The binder covers a broad surface of the ribonuclease P protein component from Halanaerobiales: an exposed sheet, the helix beside it, and basic residues along the rim. It is a 66-residue minibinder with an N-terminal loop and two helices.

Target sequence: MDNKDESFPKSERLTKTHQFQQVYNHGYSIANNLIVMYMLKKKQKQRRIGFSVSKKIGNAVVRNRIKRILKEIYRRNKNKLITNIDLVLIGRKRISDSSYQEIKRAVFDLFEQAKII

Starting binder: QNLVLIKTPEEQKAFNQLFSDVFSKYNATGGKMPKAEFERLMDKALQDHEKIVDKVEAERKAKQAQ

Modelled complex:
Amino acid sequence: MDNKDESFPKSERLTKTHQFQQVYNHGYSIANNLIVMYMLKKKQKQRRIGFSVSKKIGNAVVRNRIKRILKEIYRRNKNKLITNIDLVLIGRKRISDSSYQEIKRAVFDLFEQAKII
Amino acid sequence: QNLVLIKTPEEQKAFNQLFSDVFSKYNATGGKMPKAEFERLMDKALQDHEKIVDKVEAERKAKQAQ
């Protein structure tokens, strides 16, 4: 019986100011037309991820939809990712007009390019 | 949507600096900056980040068209 973990516990979340500071200040980023991904390799095997969507992209409904989609993509596929890394996914302007499947492809393209999947 | 923007080390440093400036201001207050002000500064950094990404993308497309 396969037991697939699709949760998003607090331990996997970037929540503290200093955690975001480390990723943004020292991380490397790659981008496609929908998403910028910041990455910071680390020694601990406890991955954390955060999501950023600027107010310029849309209203709260739009931004919450985008964050929800990105979170779902992470939750369902996190077991495919390396664990010694912290991530921030940043929505780009065009993401507001994109479907779940388009956003999923854009996320996976970045995971593959970064060789963290 | 599948175009991956790979940056030089110099370009990456410029992107990191946008965020470093916000965290420097936050730290100068001893972590006591009002939450709304911190969020505004971070949102501004995200907007400026997007402008630089757009500029780099446009410059690379212009060179490819030459």

The binder's loop runs along the target strand bearing Ser29 and Ala31. Helix 1 lies against the target helix spanning Thr17 to Asn25, while helix 2 crosses target Val36, Tyr38 and Ile90 and reaches Lys55, Lys56 and Arg92. All structures and outcomes here come from computation, not from measurement. Each mutant is built on and compared with the current lead, initially the starting binder.

## His49 to Phe

Changing His49 to Phe, in helix 2, is predicted to weaken binding greatly. The histidine rests against target Val36 and Tyr38 and hydrogen-bonds to the tyrosine. Phenylalanine keeps both neighbors and adds target Ile90, but cannot make that bond, which suggests that extra nonpolar contact is a poor substitute.

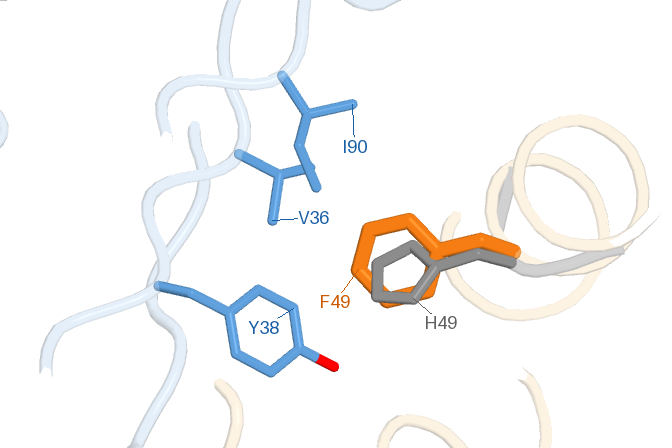
His49 to Phe, with the old side chain in gray, the new one in orange, and target Val36, Tyr38 and Ile90 in blue. Dashes in these pictures mark polar contacts in a single prediction; the text counts only contacts that most of the models share.

## His49 to Met

The His49 to Met mutant is predicted to bind more weakly. The flexible methionine reaches target Val36 and Ile90 but lets go of Tyr38. Binder Phe15 now meets that tyrosine, apparently without making up for the histidine.

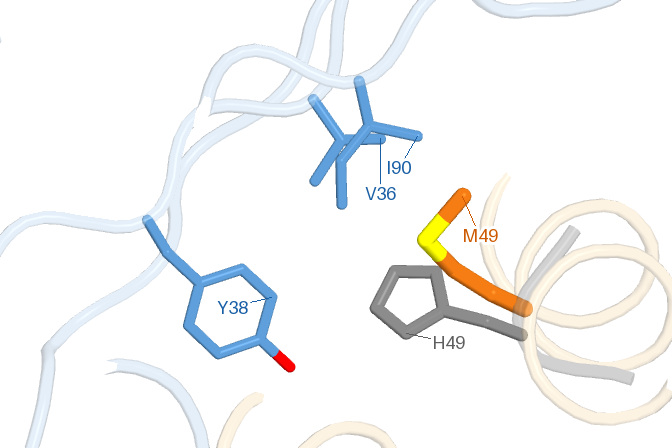
His49 to Met beside target Val36, Tyr38 and Ile90.

## Gln1 to Asn and Phe19 to Tyr

Together, Gln1 to Asn in the loop and Phe19 to Tyr in helix 1 are computed to be strongly unfavorable. Residue 1 loses target Asn32, Leu34 and Glu102. The new tyrosine still lies against target Tyr24 and Tyr38, but binder His49 loses its hydrogen bond to the latter. The added hydroxyl may disturb this cluster, though the mutations cannot be judged separately.

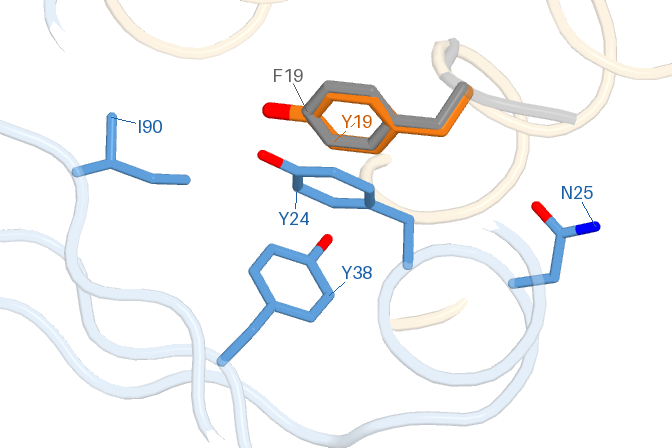
Phe19 to Tyr among target Tyr24, Asn25, Tyr38 and Ile90.

## Asn16 to Ala

In helix 1, Asn16 to Ala leaves predicted binding about the same. Hydrogen bonds to the backbone of target Tyr24 and Gly27 disappear, and alanine only grazes the surface. Those bonds may be worth little over bonds to water, or new loop contacts with target Ala106, Asp109 and Leu110 may compensate.

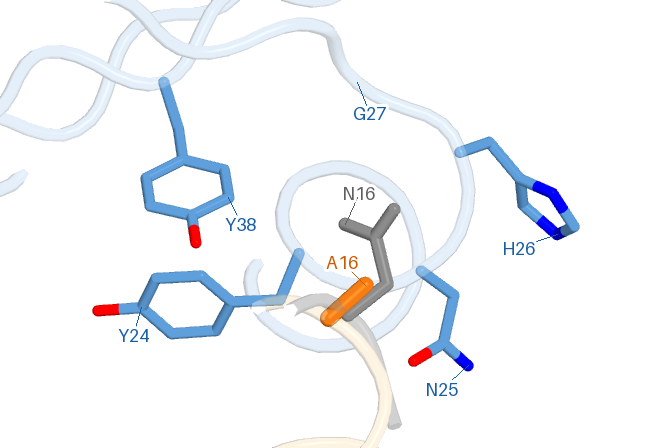
Asn16 to Ala near target Tyr24, Asn25, Gly27 and Tyr38.

## His49 to Ser

A large loss of affinity is predicted for His49 to Ser. Serine can hydrogen-bond, but seems too short to reach target Val36 or Tyr38 and makes no lasting contact. Taken with phenylalanine and methionine, this suggests the site needs both reach and a polar group.

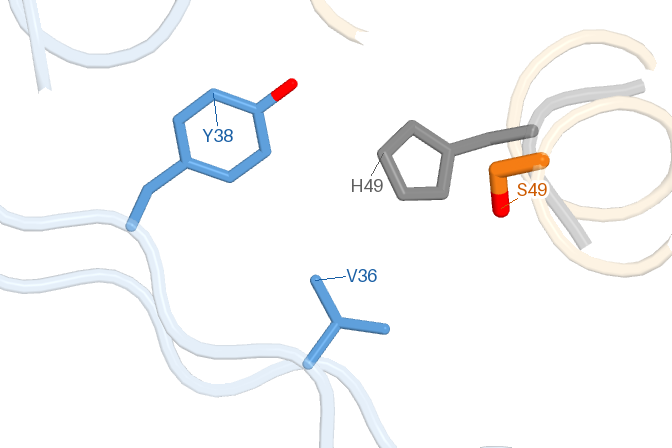
His49 to Ser opposite target Val36 and Tyr38.

## Tyr26 to Ala

Trimming Tyr26 to Ala in helix 1 is computed to be roughly neutral. The ring's contact with target Thr17 goes, while the loop picks up target Ala106 and Leu110. Binder Phe23 and Phe38 also cover that threonine, which may make the tyrosine dispensable.

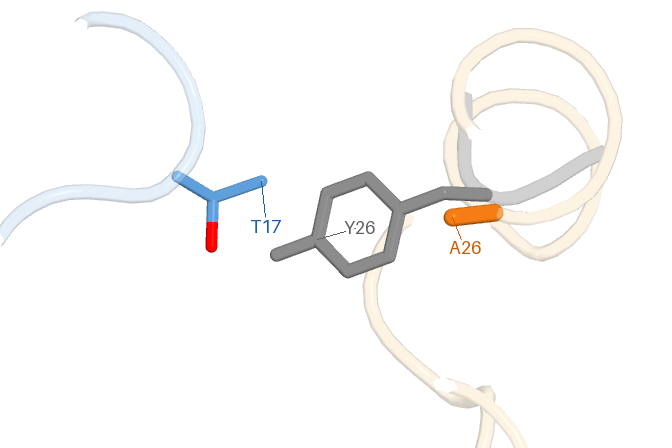
Tyr26 to Ala next to target Thr17.

## Ser20 to Ile

Ser20 to Ile, in helix 1, is predicted to strengthen binding. Serine hydrogen-bonds to target Asn25 through both backbone and side chain. Isoleucine retains the backbone bond and lays its larger side chain against the asparagine, and covering that surface is plausibly worth more than the hydroxyl's bond. This mutant becomes the current lead.

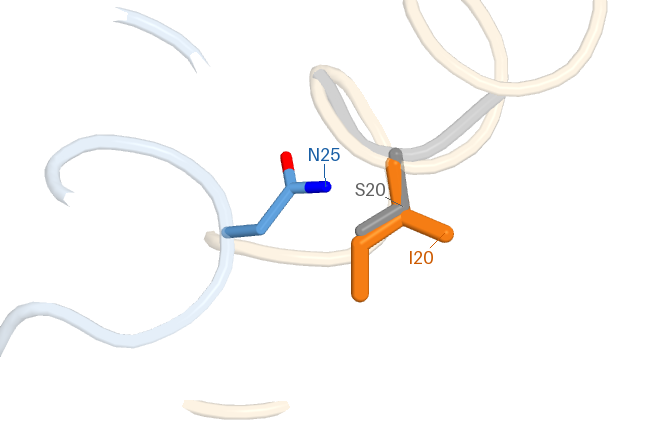
Ser20 to Ile beside target Asn25.

## Val4 to Ile and Phe15 to Leu

With Val4 to Ile in the loop and Phe15 to Leu in helix 1, the design is predicted to bind more tightly. In the current lead, Val4 touches target Ile30, Leu110 and Gln113, whereas isoleucine sits against Asp109 and Gln113. Residue 15 only brushes target Tyr38, and as leucine also Ser29. The contacts do not explain the gain or assign it to either mutation. Both are carried forward.

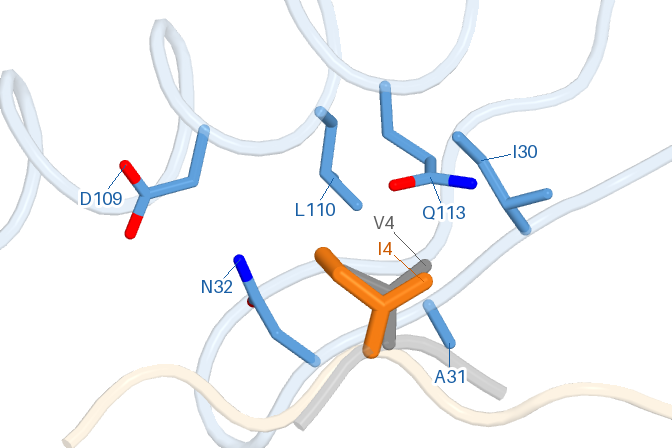
Val4 to Ile with target Ile30, Asp109, Leu110 and Gln113.

## Leu5 to Ala and Val53 to Trp

Pairing Leu5 to Ala in the loop with Val53 to Trp in helix 2 is predicted to weaken binding. Residue 5 loses its packing and backbone hydrogen bond with target Ala31. Residue 53 leaves target Arg92 for Ala31 and Val36. The indole may crowd the loop, or alanine may anchor it poorly; this pair cannot tell us which.

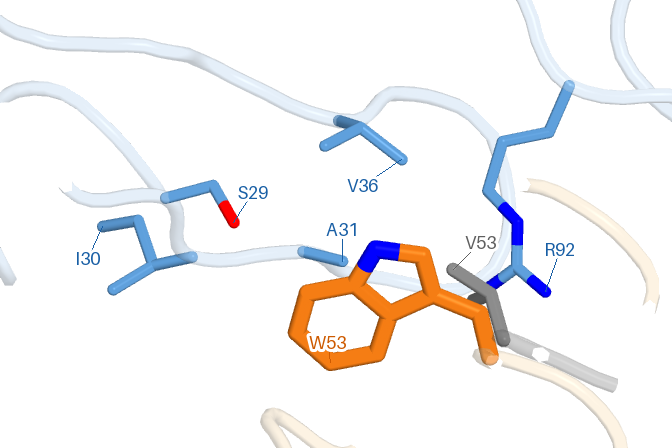
Val53 to Trp near target Ala31, Val36 and Arg92.

## Phe23 to Leu

Predicted binding hardly changes with Phe23 to Leu in helix 1. Leucine meets the same target residues as the ring: Thr17, Phe20, Gln21 and Tyr24. Although neighboring contacts shift, hydrophobic bulk seems sufficient here without aromaticity. The current lead keeps its phenylalanine.

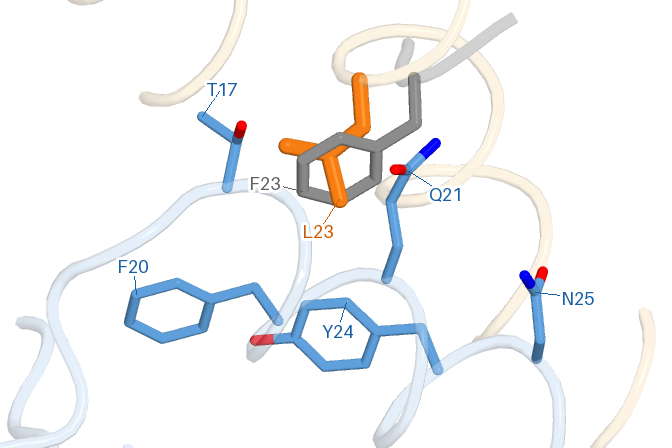
Phe23 to Leu among target Thr17, Phe20, Gln21 and Tyr24.

## Gln12 to Ser

Shortening Gln12 to Ser in helix 1 is computed to be unfavorable. Serine still touches target Tyr28 and hydrogen-bonds to target Ser29, but lacks glutamine's packing against the latter. Binder Ile4, Leu5 and Lys7 also lose contacts, so the longer side chain may help seat the adjoining loop.

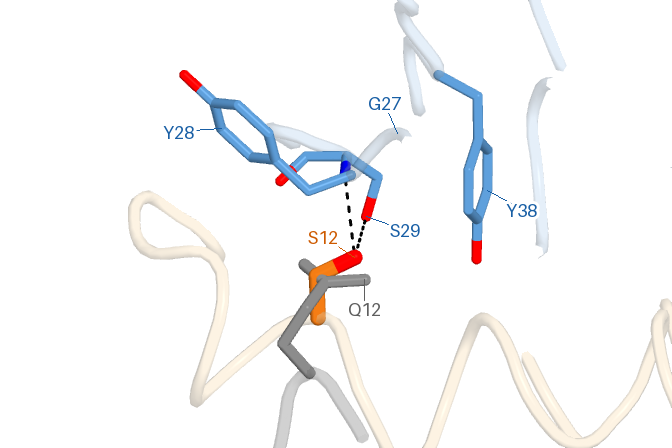
Gln12 to Ser beside target Tyr28 and Ser29.

## Asn2 to Glu and Ile20 to Gln

Combining Asn2 to Glu in the loop with Ile20 to Gln makes little difference to computed binding. Residue 2 trades target Asn32, Ala106 and Asp109 for Asn33. Glutamine, like isoleucine, lies against target Asn25, and it adds a hydrogen bond to that residue's backbone. This fits a need for coverage at position 20, although the mutations could offset each other. Neither is kept.

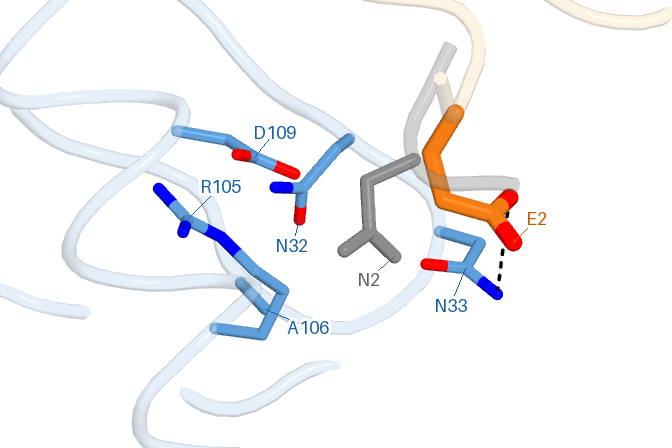
Asn2 to Glu near target Asn32, Asn33, Ala106 and Asp109.

## Phe19 to Thr

The Phe19 to Thr mutant is predicted to bind more weakly. The phenyl ring spans target Tyr24 and Tyr38. Threonine stays against the first and hydrogen-bonds to its backbone and to target Asn25, but loses the second. The new polar bonds apparently cannot replace a ring bridging both tyrosines.

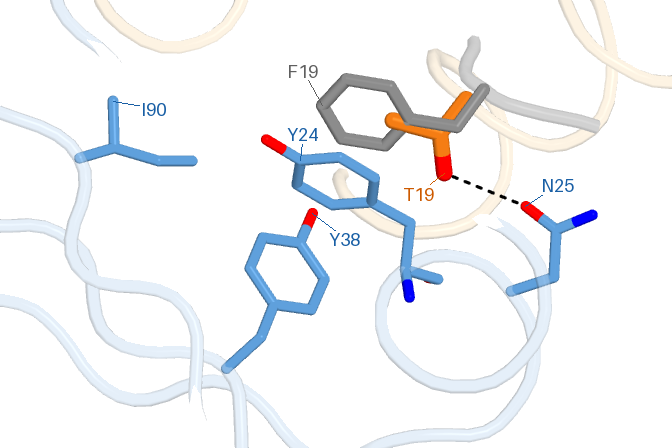
Phe19 to Thr with target Tyr24, Asn25, Tyr38 and Ile90.

## Gln1 to Thr

At the binder's N-terminus, Gln1 to Thr has essentially no predicted effect. In the current lead the glutamine has no stable partner, and threonine merely skims target Asp109, as one might expect of a mobile chain end.

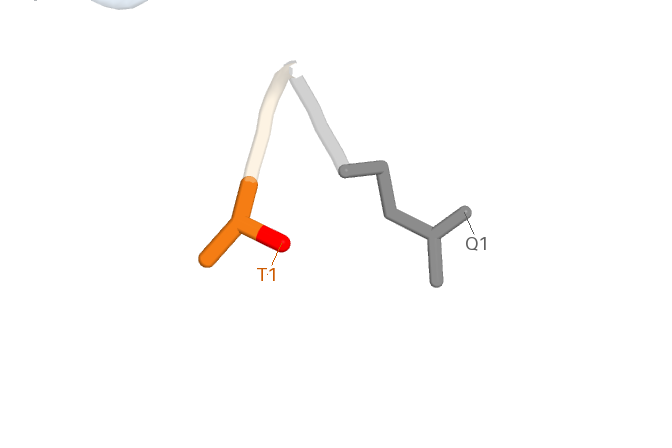
Gln1 to Thr, with no target residue near enough to be drawn.

## Phe19 to Glu

Phe19 to Glu is predicted to weaken binding sharply. Glutamate keeps contact with target Tyr24 but loses Tyr38, and makes none of threonine's hydrogen bonds. Stripping water from a charged group in this aromatic patch probably adds to the cost of removing the ring.

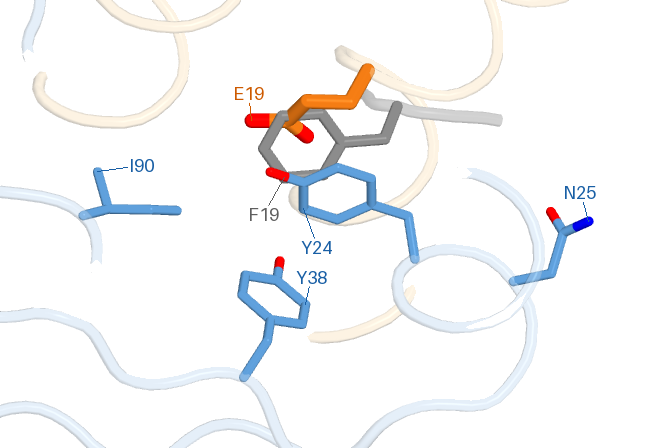
Phe19 to Glu among target Tyr24, Asn25, Tyr38 and Ile90.

## Tyr26 to Gln and Gln47 to Trp

Tyr26 to Gln in helix 1 and Gln47 to Trp in helix 2 are together computed to be about neutral. Residue 26 largely withdraws from target Thr17. Tryptophan keeps the contact with target Lys56 and adds Lys93, which also forms a salt bridge with binder Asp54. Contacts with flexible lysines may be worth little, or may just balance the losses along helix 1.

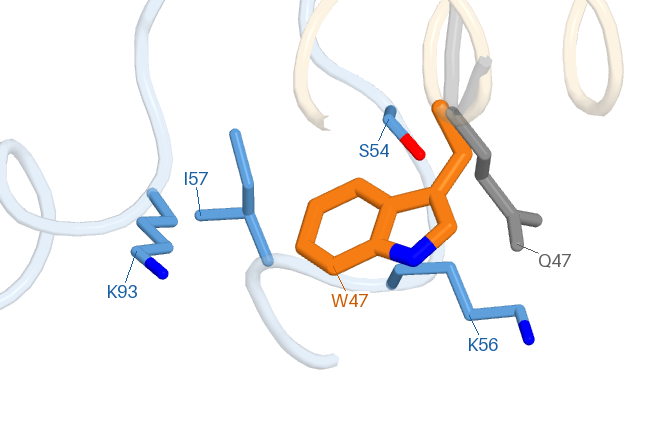
Gln47 to Trp near target Lys56 and Lys93.

## His49 to Ser and Gln64 to Leu

Weaker binding is predicted when His49 to Ser accompanies Gln64 to Leu, both in helix 2. Serine again gives up target Val36 and Tyr38, while residue 64 has no persistent target contact in either form. The serine is the likelier cause, since it is also unfavorable alone in the starting binder.

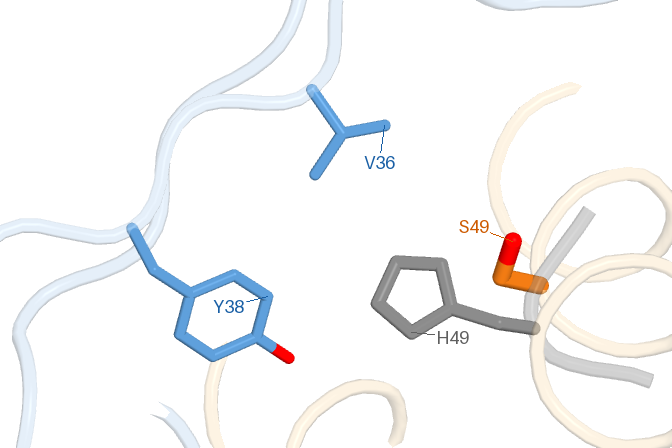
His49 to Ser with target Val36 and Tyr38.

## Lys7 to Phe

In the loop, Lys7 to Phe is predicted to strengthen binding. Lysine hydrogen-bonds to the side chain and backbone of target Ser29. Phenylalanine gives up those bonds and lies across target Ser29, Ile30 and Ala31. Covering the strand with a rigid, nonpolar ring probably pays better than tethering a flexible lysine. The mutation is kept.

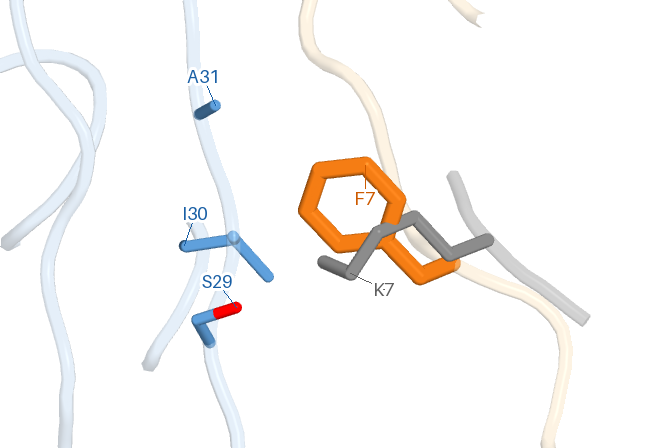
Lys7 to Phe alongside target Ser29, Ile30 and Ala31.

## What this target wants

The best design of the series carries Val4 to Ile, Lys7 to Phe, Phe15 to Leu and Ser20 to Ile. It is predicted to bind much more tightly than the starting binder, and its interface is modelled with confidence.

Final binder: QNLILIFTPEEQKALNQLFIDVFSKYNATGGKMPKAEFERLMDKALQDHEKIVDKVEAERKAKQAQ

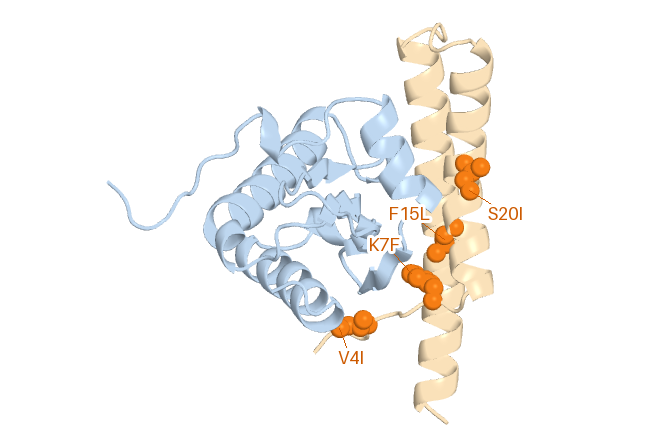
The whole final complex, with the target in pale blue, the binder in pale orange and side chains that differ from the start as orange spheres.

The predictions favor a binder that engages target Tyr38 from both helices. At binder position 49 they prefer histidine, which combines packing with a hydrogen bond, over phenylalanine, methionine or serine. At position 19 they prefer phenylalanine, bridging target Tyr24 and Tyr38, over a small polar or acidic residue. Tyrosine there is suspect, though seen only in a double mutant.

Around this center, they favor a nonpolar ring at binder position 7, glutamine over serine at 12, and a side chain at 20 large enough to cover target Asn25. Binder Ile4 and Leu15 are supported only as a pair, as is retaining Leu5 and Val53. The model also places binder Leu46 on the sheet and Glu50, Asp54 and Glu57 in salt bridges with target Arg92, but no mutant tests them.

Binder position 23 accepts leucine, and positions 16 and 26 tolerate alanine. The clearest predicted penalties come from shrinking, charging or otherwise altering the side chains at 19 and 49, even when new contacts appear elsewhere.